# Mutating a minibinder against the flagellar protein FlbD

The surface that this minibinder covered on FlbD, a flagellar protein from Bacillaceae, was made of two loops and the strands beside them. One loop displayed a leucine and an asparagine, flanked by positively charged strand residues. The other displayed a threonine, a proline and an aspartate, near a largely nonpolar patch on the strands.

Target sequence: MIKLTKLNGRPFAVNVWLIEQVEETPDTMITLNNGKKVIVKERMEEVILSCKEFYAHMHHGTHLEGKKDVSQ

Starting binder, 94 residues: SPKGRRMFRLLVRDLRKYKKAGDAAMVDFIENVMALLVRAYKRGYPQRDVLRHMKVLADAEGVPNNPDVQELLALAAKMSDADVSEAGELVHNN

Modelled complex:
Amino acid sequence: MIKLTKLNGRPFAVNVWLIEQVEETPDTMITLNNGKKVIVKERMEEVILSCKEFYAHMHHGTHLEGKKDVSQ
Amino acid sequence: SPKGRRMFRLLVRDLRKYKKAGDAAMVDFIENVMALLVRAYKRGYPQRDVLRHMKVLADAEGVPNNPDVQELLALAAKMSDADVSEAGELVHNN
């Protein structure tokens, strides 16, 4: 999950796998796979970087874990 | 501007009303609209972008059919860019 901030300053976490689209309209709006939309304080680039970091962490852990387990 | 001041007054009235009622969804909606207006004032967003985001916020909180939400949306629809900016300035300074 990644941590984001609503416009009123309340933090929340979102599952990166549920993020379908990120756009600036002109605030950053995130569309989730269930059609729900949220508006966040973070810039679109910040959201993209947070998602990249999540995927990099998941790929590193999955690659190492899968390499050990799957090499059989 | 009369519409800008009316928007500010409605937001303050409704925030007090729903805080007293313990209605977390309405409080969250109103606080996010106030934050949206401050951002629009500081960054120069046009009225149509503010109105669009107010509708998104209403749906996100599950309150689009609340009469007070509908009153806010109806007023926002009649506001100019300058009215929106003044409402945001009033929220920012108060």

Helix 2 of the binder lay against target K6, L7, N8 and R10 and reached D27. The following loop met target P26 and D27, while helix 3 covered T25 through D27, K37 and I39 and reached back to K6. All structures here were computed, so every effect on binding should be read as a prediction rather than a measurement. Each variant was made from the current lead, initially the starting design, and compared with it.

Variant 1. The mutation V69A shortened a valine in binder helix 4 that had no lasting contact with FlbD. The variant ranked higher and became the current lead. A69 made no lasting contact either, and binder R52 stopped packing against target T25, so the contacts did not explain the gain.

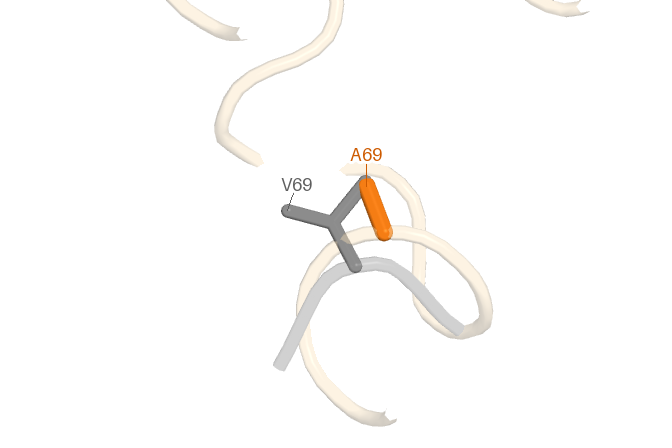
V69A, with the old side chain in gray and the new one in orange; target residues, blue in the close-ups, are too distant to appear here. These views use one predicted model apiece and draw its polar contacts as dashes; the text counts only contacts that most of the models share.

Variant 2. D28E lengthened an acidic side chain in helix 2 that formed salt bridges with target K6 and R10 and a hydrogen bond with N8. Predicted binding was about the same, and D28 stayed. Glutamate kept all these interactions and also leaned against R10, suggesting that the site had room for the extra length but gained little from it.

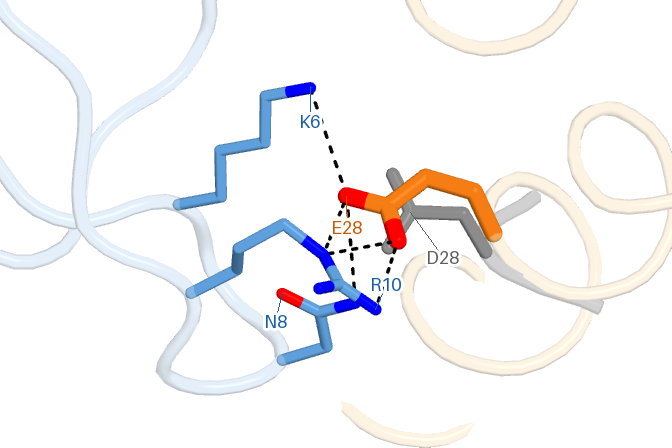
D28E with target K6, N8 and R10.

Variant 3. L36F put an aromatic ring in helix 2, where leucine had rested against target L7. The modelled interaction got much weaker, and the mutation was dropped. No reliable pose emerged, so the new contacts were unknown. The rigid ring may have been too bulky for the space that leucine filled.

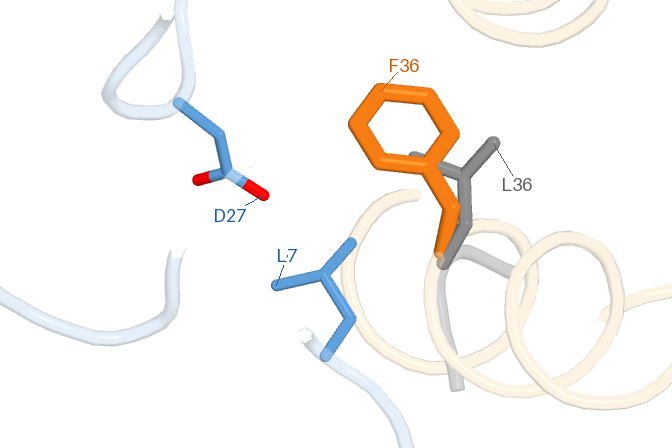
L36F with target L7 and D27.

Variant 4. E31Y replaced a helix 2 glutamate that both hydrogen-bonded to target N8 and packed against it. This variant ranked far lower than the current lead. Tyrosine only grazed N8, although binder D28 gained a backbone hydrogen bond with that residue. The ring probably could not reproduce the close polar fit of the flexible glutamate.

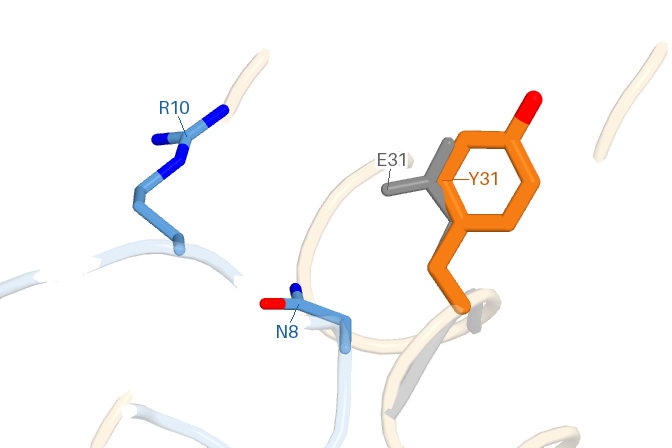
E31Y beside target N8 and R10.

Variant 5. L36P exchanged the helix 2 leucine lying against target L7 for proline. The design was predicted to bind far worse, and it could not be placed on the target with confidence. Proline lacks the backbone NH that helical hydrogen bonding needs, so it may have distorted helix 2 as well as removing leucine's contact.

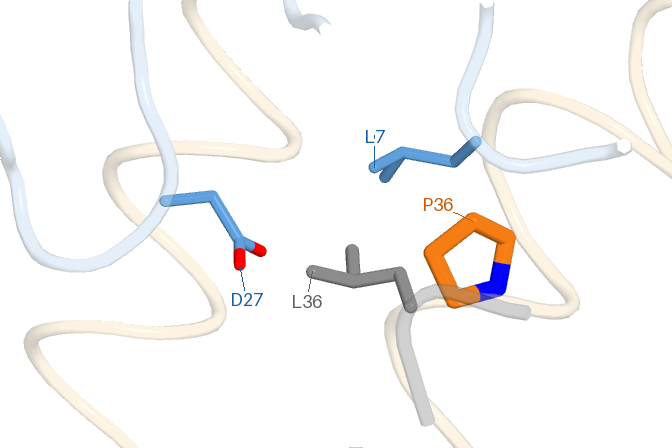
L36P laid onto the earlier design's pose, with target L7 and D27.

Variant 6. R43E reversed the charge of a helix 2 arginine that only brushed target D27. By the score, the result was far inferior. E43 held no steady contact with FlbD. Binder E31 gained a salt bridge with target R10, while binder R39 came close to the target's own R43, a like charge. That repulsion, or an added negative charge near D27, may have caused the decline.

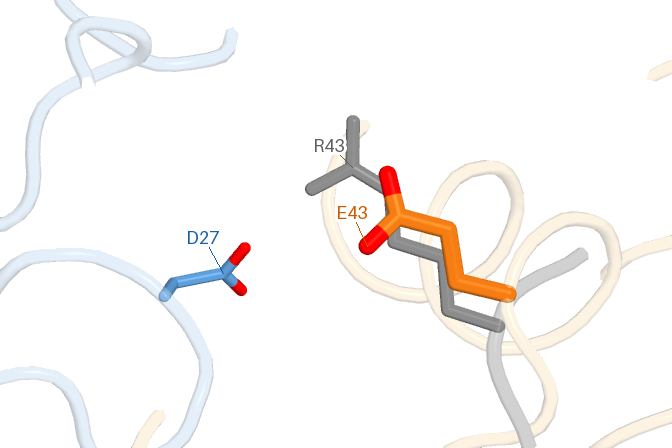
The binder mutation R43E with target D27.

Variant 7. L57V shortened a helix 3 leucine that packed against target I39. The variant ranked lower, and leucine was retained. Valine scarcely reached I39, which suggests that nonpolar character alone was insufficient and that the side chain also had to span the gap to the strand.

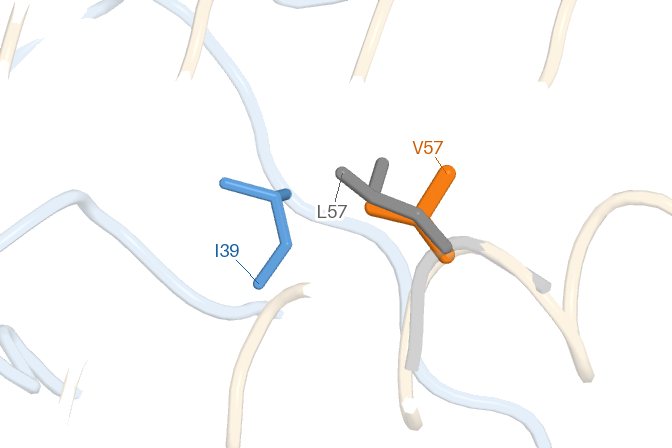
L57V with target I39.

Variant 8. N32Y changed a helix 2 asparagine that hydrogen-bonded to the backbone of target L7 and N8 and lay against N8. Predicted binding was far worse, and the model gave no trustworthy arrangement from which to read contacts. Hydrogen bonds to a backbone demand precise distances and angles, which a large ring was unlikely to satisfy in place of a small amide.

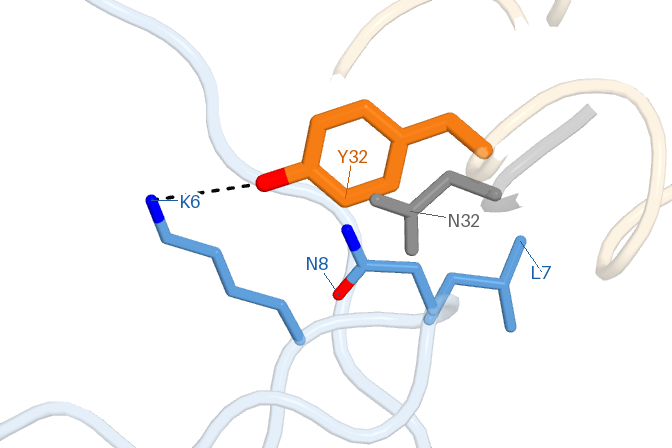
N32Y alongside target K6, L7 and N8.

Variant 9. L36V placed a smaller nonpolar residue at the helix 2 position that packed against target L7. It ranked far below the current lead. Valine made only glancing contact with L7, and binder H53 lost a hydrogen bond to target T25. The shorter side chain may have altered how the binder sat across both loops.

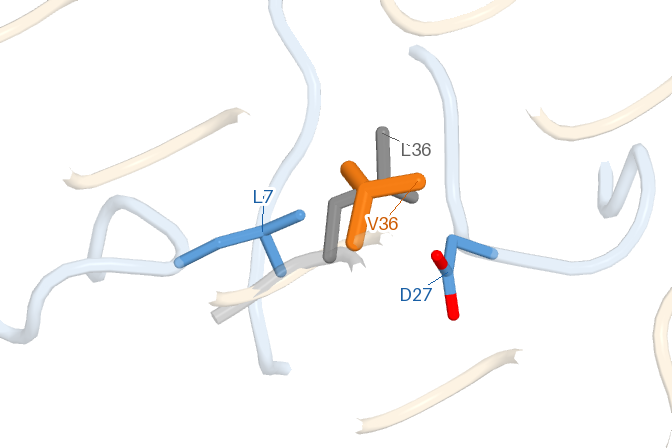
L36V with target L7 and D27.

Variant 10. R52V removed a helix 3 arginine that, in the current lead, hydrogen-bonded to the backbone of target T25. The modelled interaction got weaker, so R52 remained. Valine made no persistent contact with FlbD, probably because its side chain is short and cannot donate a hydrogen bond.

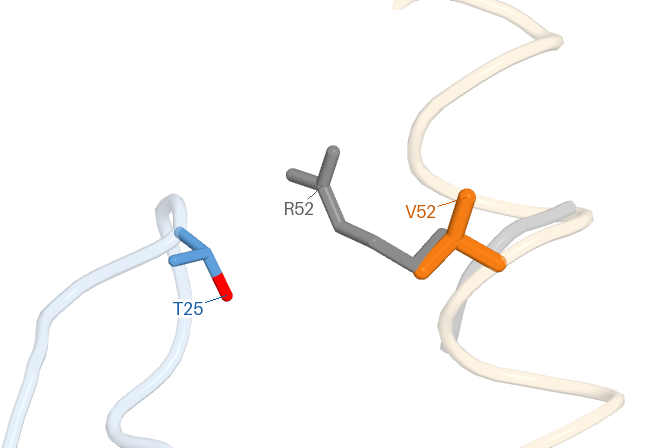
R52V with target T25.

Variant 11. P46L replaced a proline in the loop between binder helices 2 and 3, a residue without steady target contact. The variant was predicted to bind better and became the current lead, now carrying V69A and P46L. Leucine did not engage the target either, leaving the gain unexplained by contacts. A less constrained loop might have helped neighboring binder Y45 settle against FlbD.

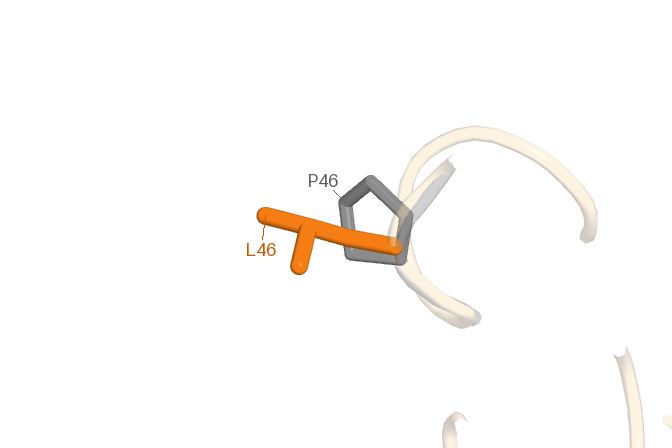
P46L, with no target residue near enough to be drawn.

Variant 12. H53M changed a helix 3 histidine that hydrogen-bonded to both the backbone and side chain of target T25 and packed against T25, D27 and I39. The ranking was essentially unchanged, and the current lead stood. Methionine lay against target P26, D27 and I39, while binder R52 gained a hydrogen bond to T25. Together, these may have offset the loss of histidine's hydrogen bonds.

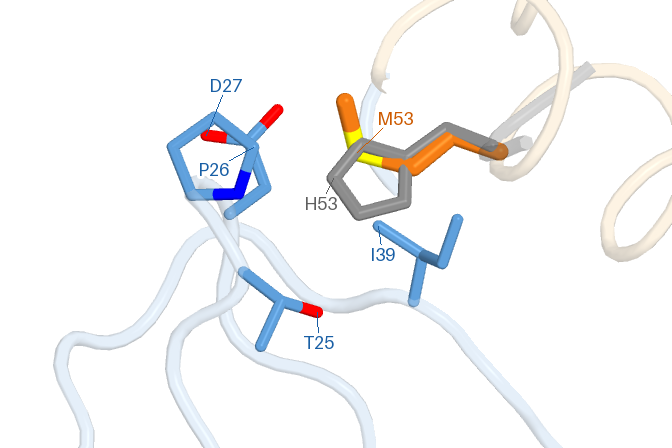
H53M among target T25, P26, D27 and I39.

Variant 13. H53E put an acidic residue in place of the same histidine, with its bonds to target T25 and its packing against T25, D27 and I39. This variant was superior by the score, and H53E joined V69A and P46L in the current lead. Glutamate hydrogen-bonded to the D27 backbone and packed against D27 and I39. Binder R52 again gained a bond to T25, while binder L36 loosened from target L7. Since the R52 bond had also appeared with methionine, the new backbone bond was the likelier source of the gain, apparently outweighing the nearby negative charge of D27.

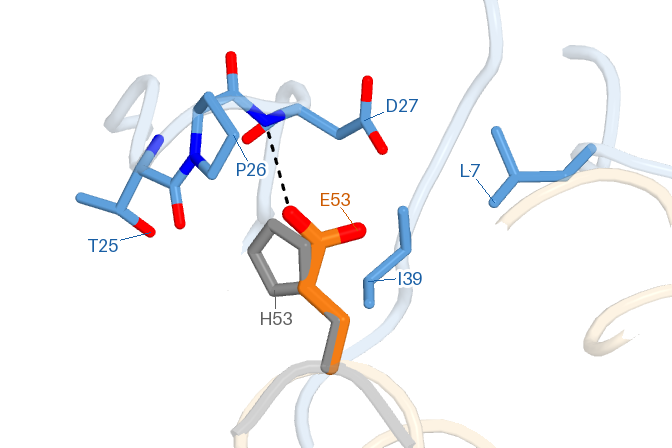
H53E with target L7, T25, P26, D27 and I39.

Variant 14. R52K altered the helix 3 arginine, which by now packed against target T25 and bonded to its backbone and side chain. The variant ranked about level with the current lead and was not adopted. Lysine made only faint contact with T25, so those bonds seemed dispensable. Given valine's earlier result, length or positive charge may have mattered more here.

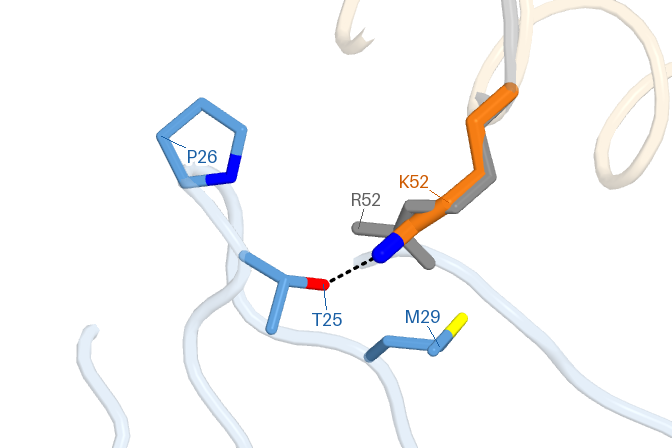
R52K with target T25, P26 and M29.

Variant 15. D28N neutralized the helix 2 aspartate that formed salt bridges with target K6 and R10 and a hydrogen bond with N8. The modelled interaction held steady, and D28 was kept. Asparagine lost the salt bridges but hydrogen-bonded to N8 and R10. Taken with D28E, this suggested that polar contact could serve here with or without a charge.

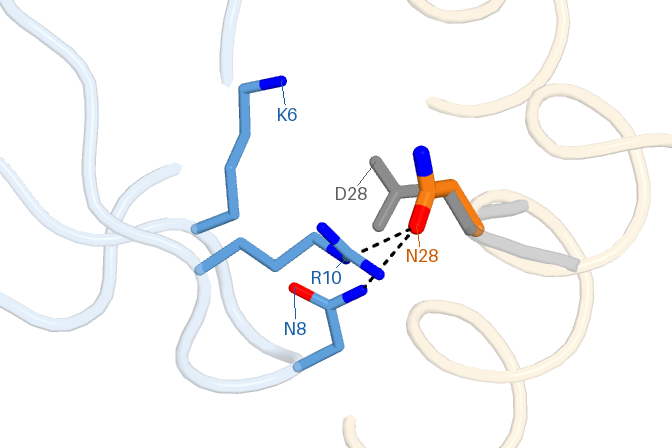
D28N with target K6, N8 and R10.

Variant 16. L36I swapped the helix 2 leucine, now only lightly touching target L7 and D27, for its isomer. The design was predicted to bind worse. Isoleucine restored packing against L7, so lost contact was not the explanation. Like valine, it branches next to the backbone and suits a helix less well than leucine does. All the substitutions at this position were consistent with a need for leucine's particular shape.

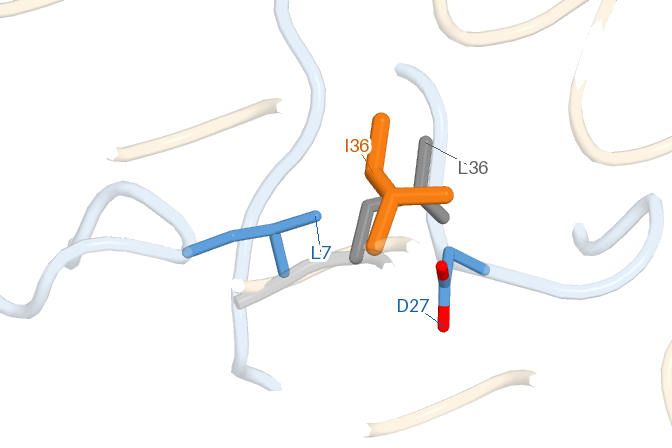
L36I with target L7 and D27.

Variant 17. A60S added a hydroxyl to a helix 3 alanine that just skimmed target K37. By the score it was neither superior nor inferior, and A60 stayed. Serine made only marginal contact with target K37 and V38, probably lying too far toward the rim of the interface for the hydroxyl to matter.

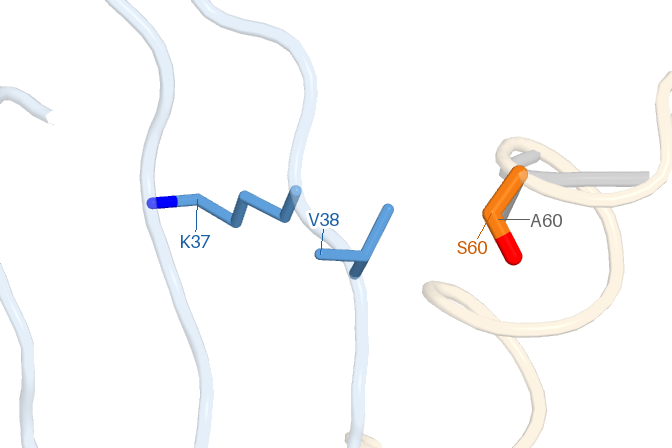
A60S near target K37 and V38.

Variant 18. Y45K replaced the binder loop tyrosine that packed against target P26 and D27 and hydrogen-bonded to D27. The variant ranked far lower. Lysine still lay against P26 and formed a salt bridge with D27, but no longer packed against it. Elsewhere, binder L36 regained packing with target L7, and binder R52 lost a hydrogen bond to target T25. A complementary charge was apparently a poor substitute for the ring's broad surface.

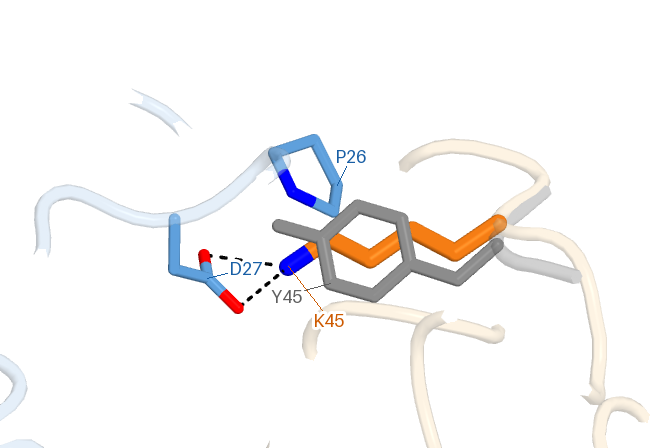
Y45K with target P26 and D27.

Variant 19. Y45L substituted leucine for the same tyrosine, which covered target P26 and D27 and bonded to the latter. The modelled interaction became much weaker, and Y45 was retained. Leucine kept only the P26 contact, although binder E31 gained a salt bridge with target R10 and binder L36 packed against target L7 again. Both replacements suggested that tyrosine's value lay in covering the loop and hydrogen-bonding to it at once.

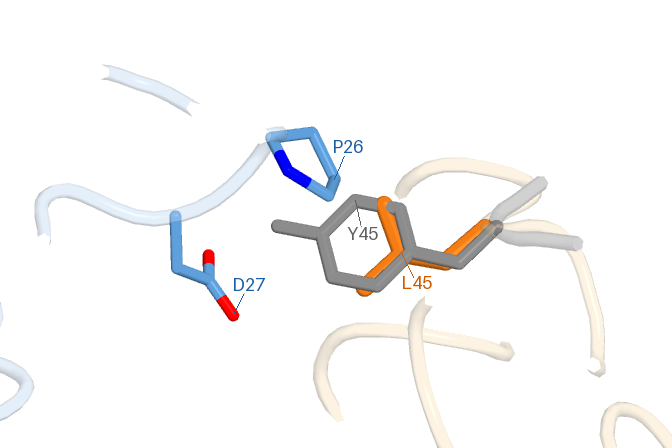
Y45L with target P26 and D27.

The best design overall was variant 13, carrying V69A, P46L and H53E. It ranked far higher than the starting design, and its interface was predicted with confidence.

Final binder: SPKGRRMFRLLVRDLRKYKKAGDAAMVDFIENVMALLVRAYKRGYLQRDVLREMKVLADAEGVPNNPDAQELLALAAKMSDADVSEAGELVHNN

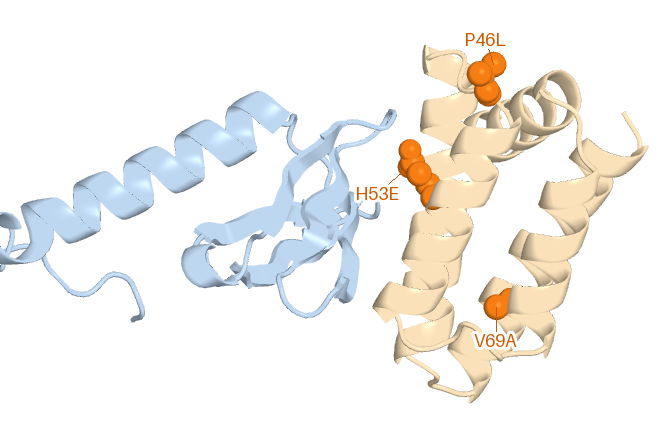
The final complex, with FlbD in pale blue, the binder in pale orange and the side chains changed by V69A, P46L and H53E as orange spheres.

At the target loop bearing L7 and N8, the predictions favored closely fitting polar side chains. Binder N32 bonded to the loop's backbone and E31 to N8, and neither tolerated tyrosine. Binder position 28 accepted aspartate, glutamate or asparagine. Binder A35 and R39 covered target L7, while R39 and E61 formed salt bridges with target D27 and K6, respectively, though none of these three was varied. At binder position 36, leucine outranked aromatic, beta-branched and proline replacements.

Across target T25 through D27 and the adjoining strands, the predictions favored a binder with tyrosine at 45, a long basic residue at 52, glutamate at 53 to reach the D27 backbone, and leucine at 57 to join V56 against target I39. They also preferred leucine at 46 and alanine at 69, for reasons that direct contacts did not reveal. The changes to avoid, by these predictions, were bulky rings at binder positions 31, 32 and 36, a short valine at 36, 52 or 57, a negative charge at 43, and loss of the tyrosine at 45.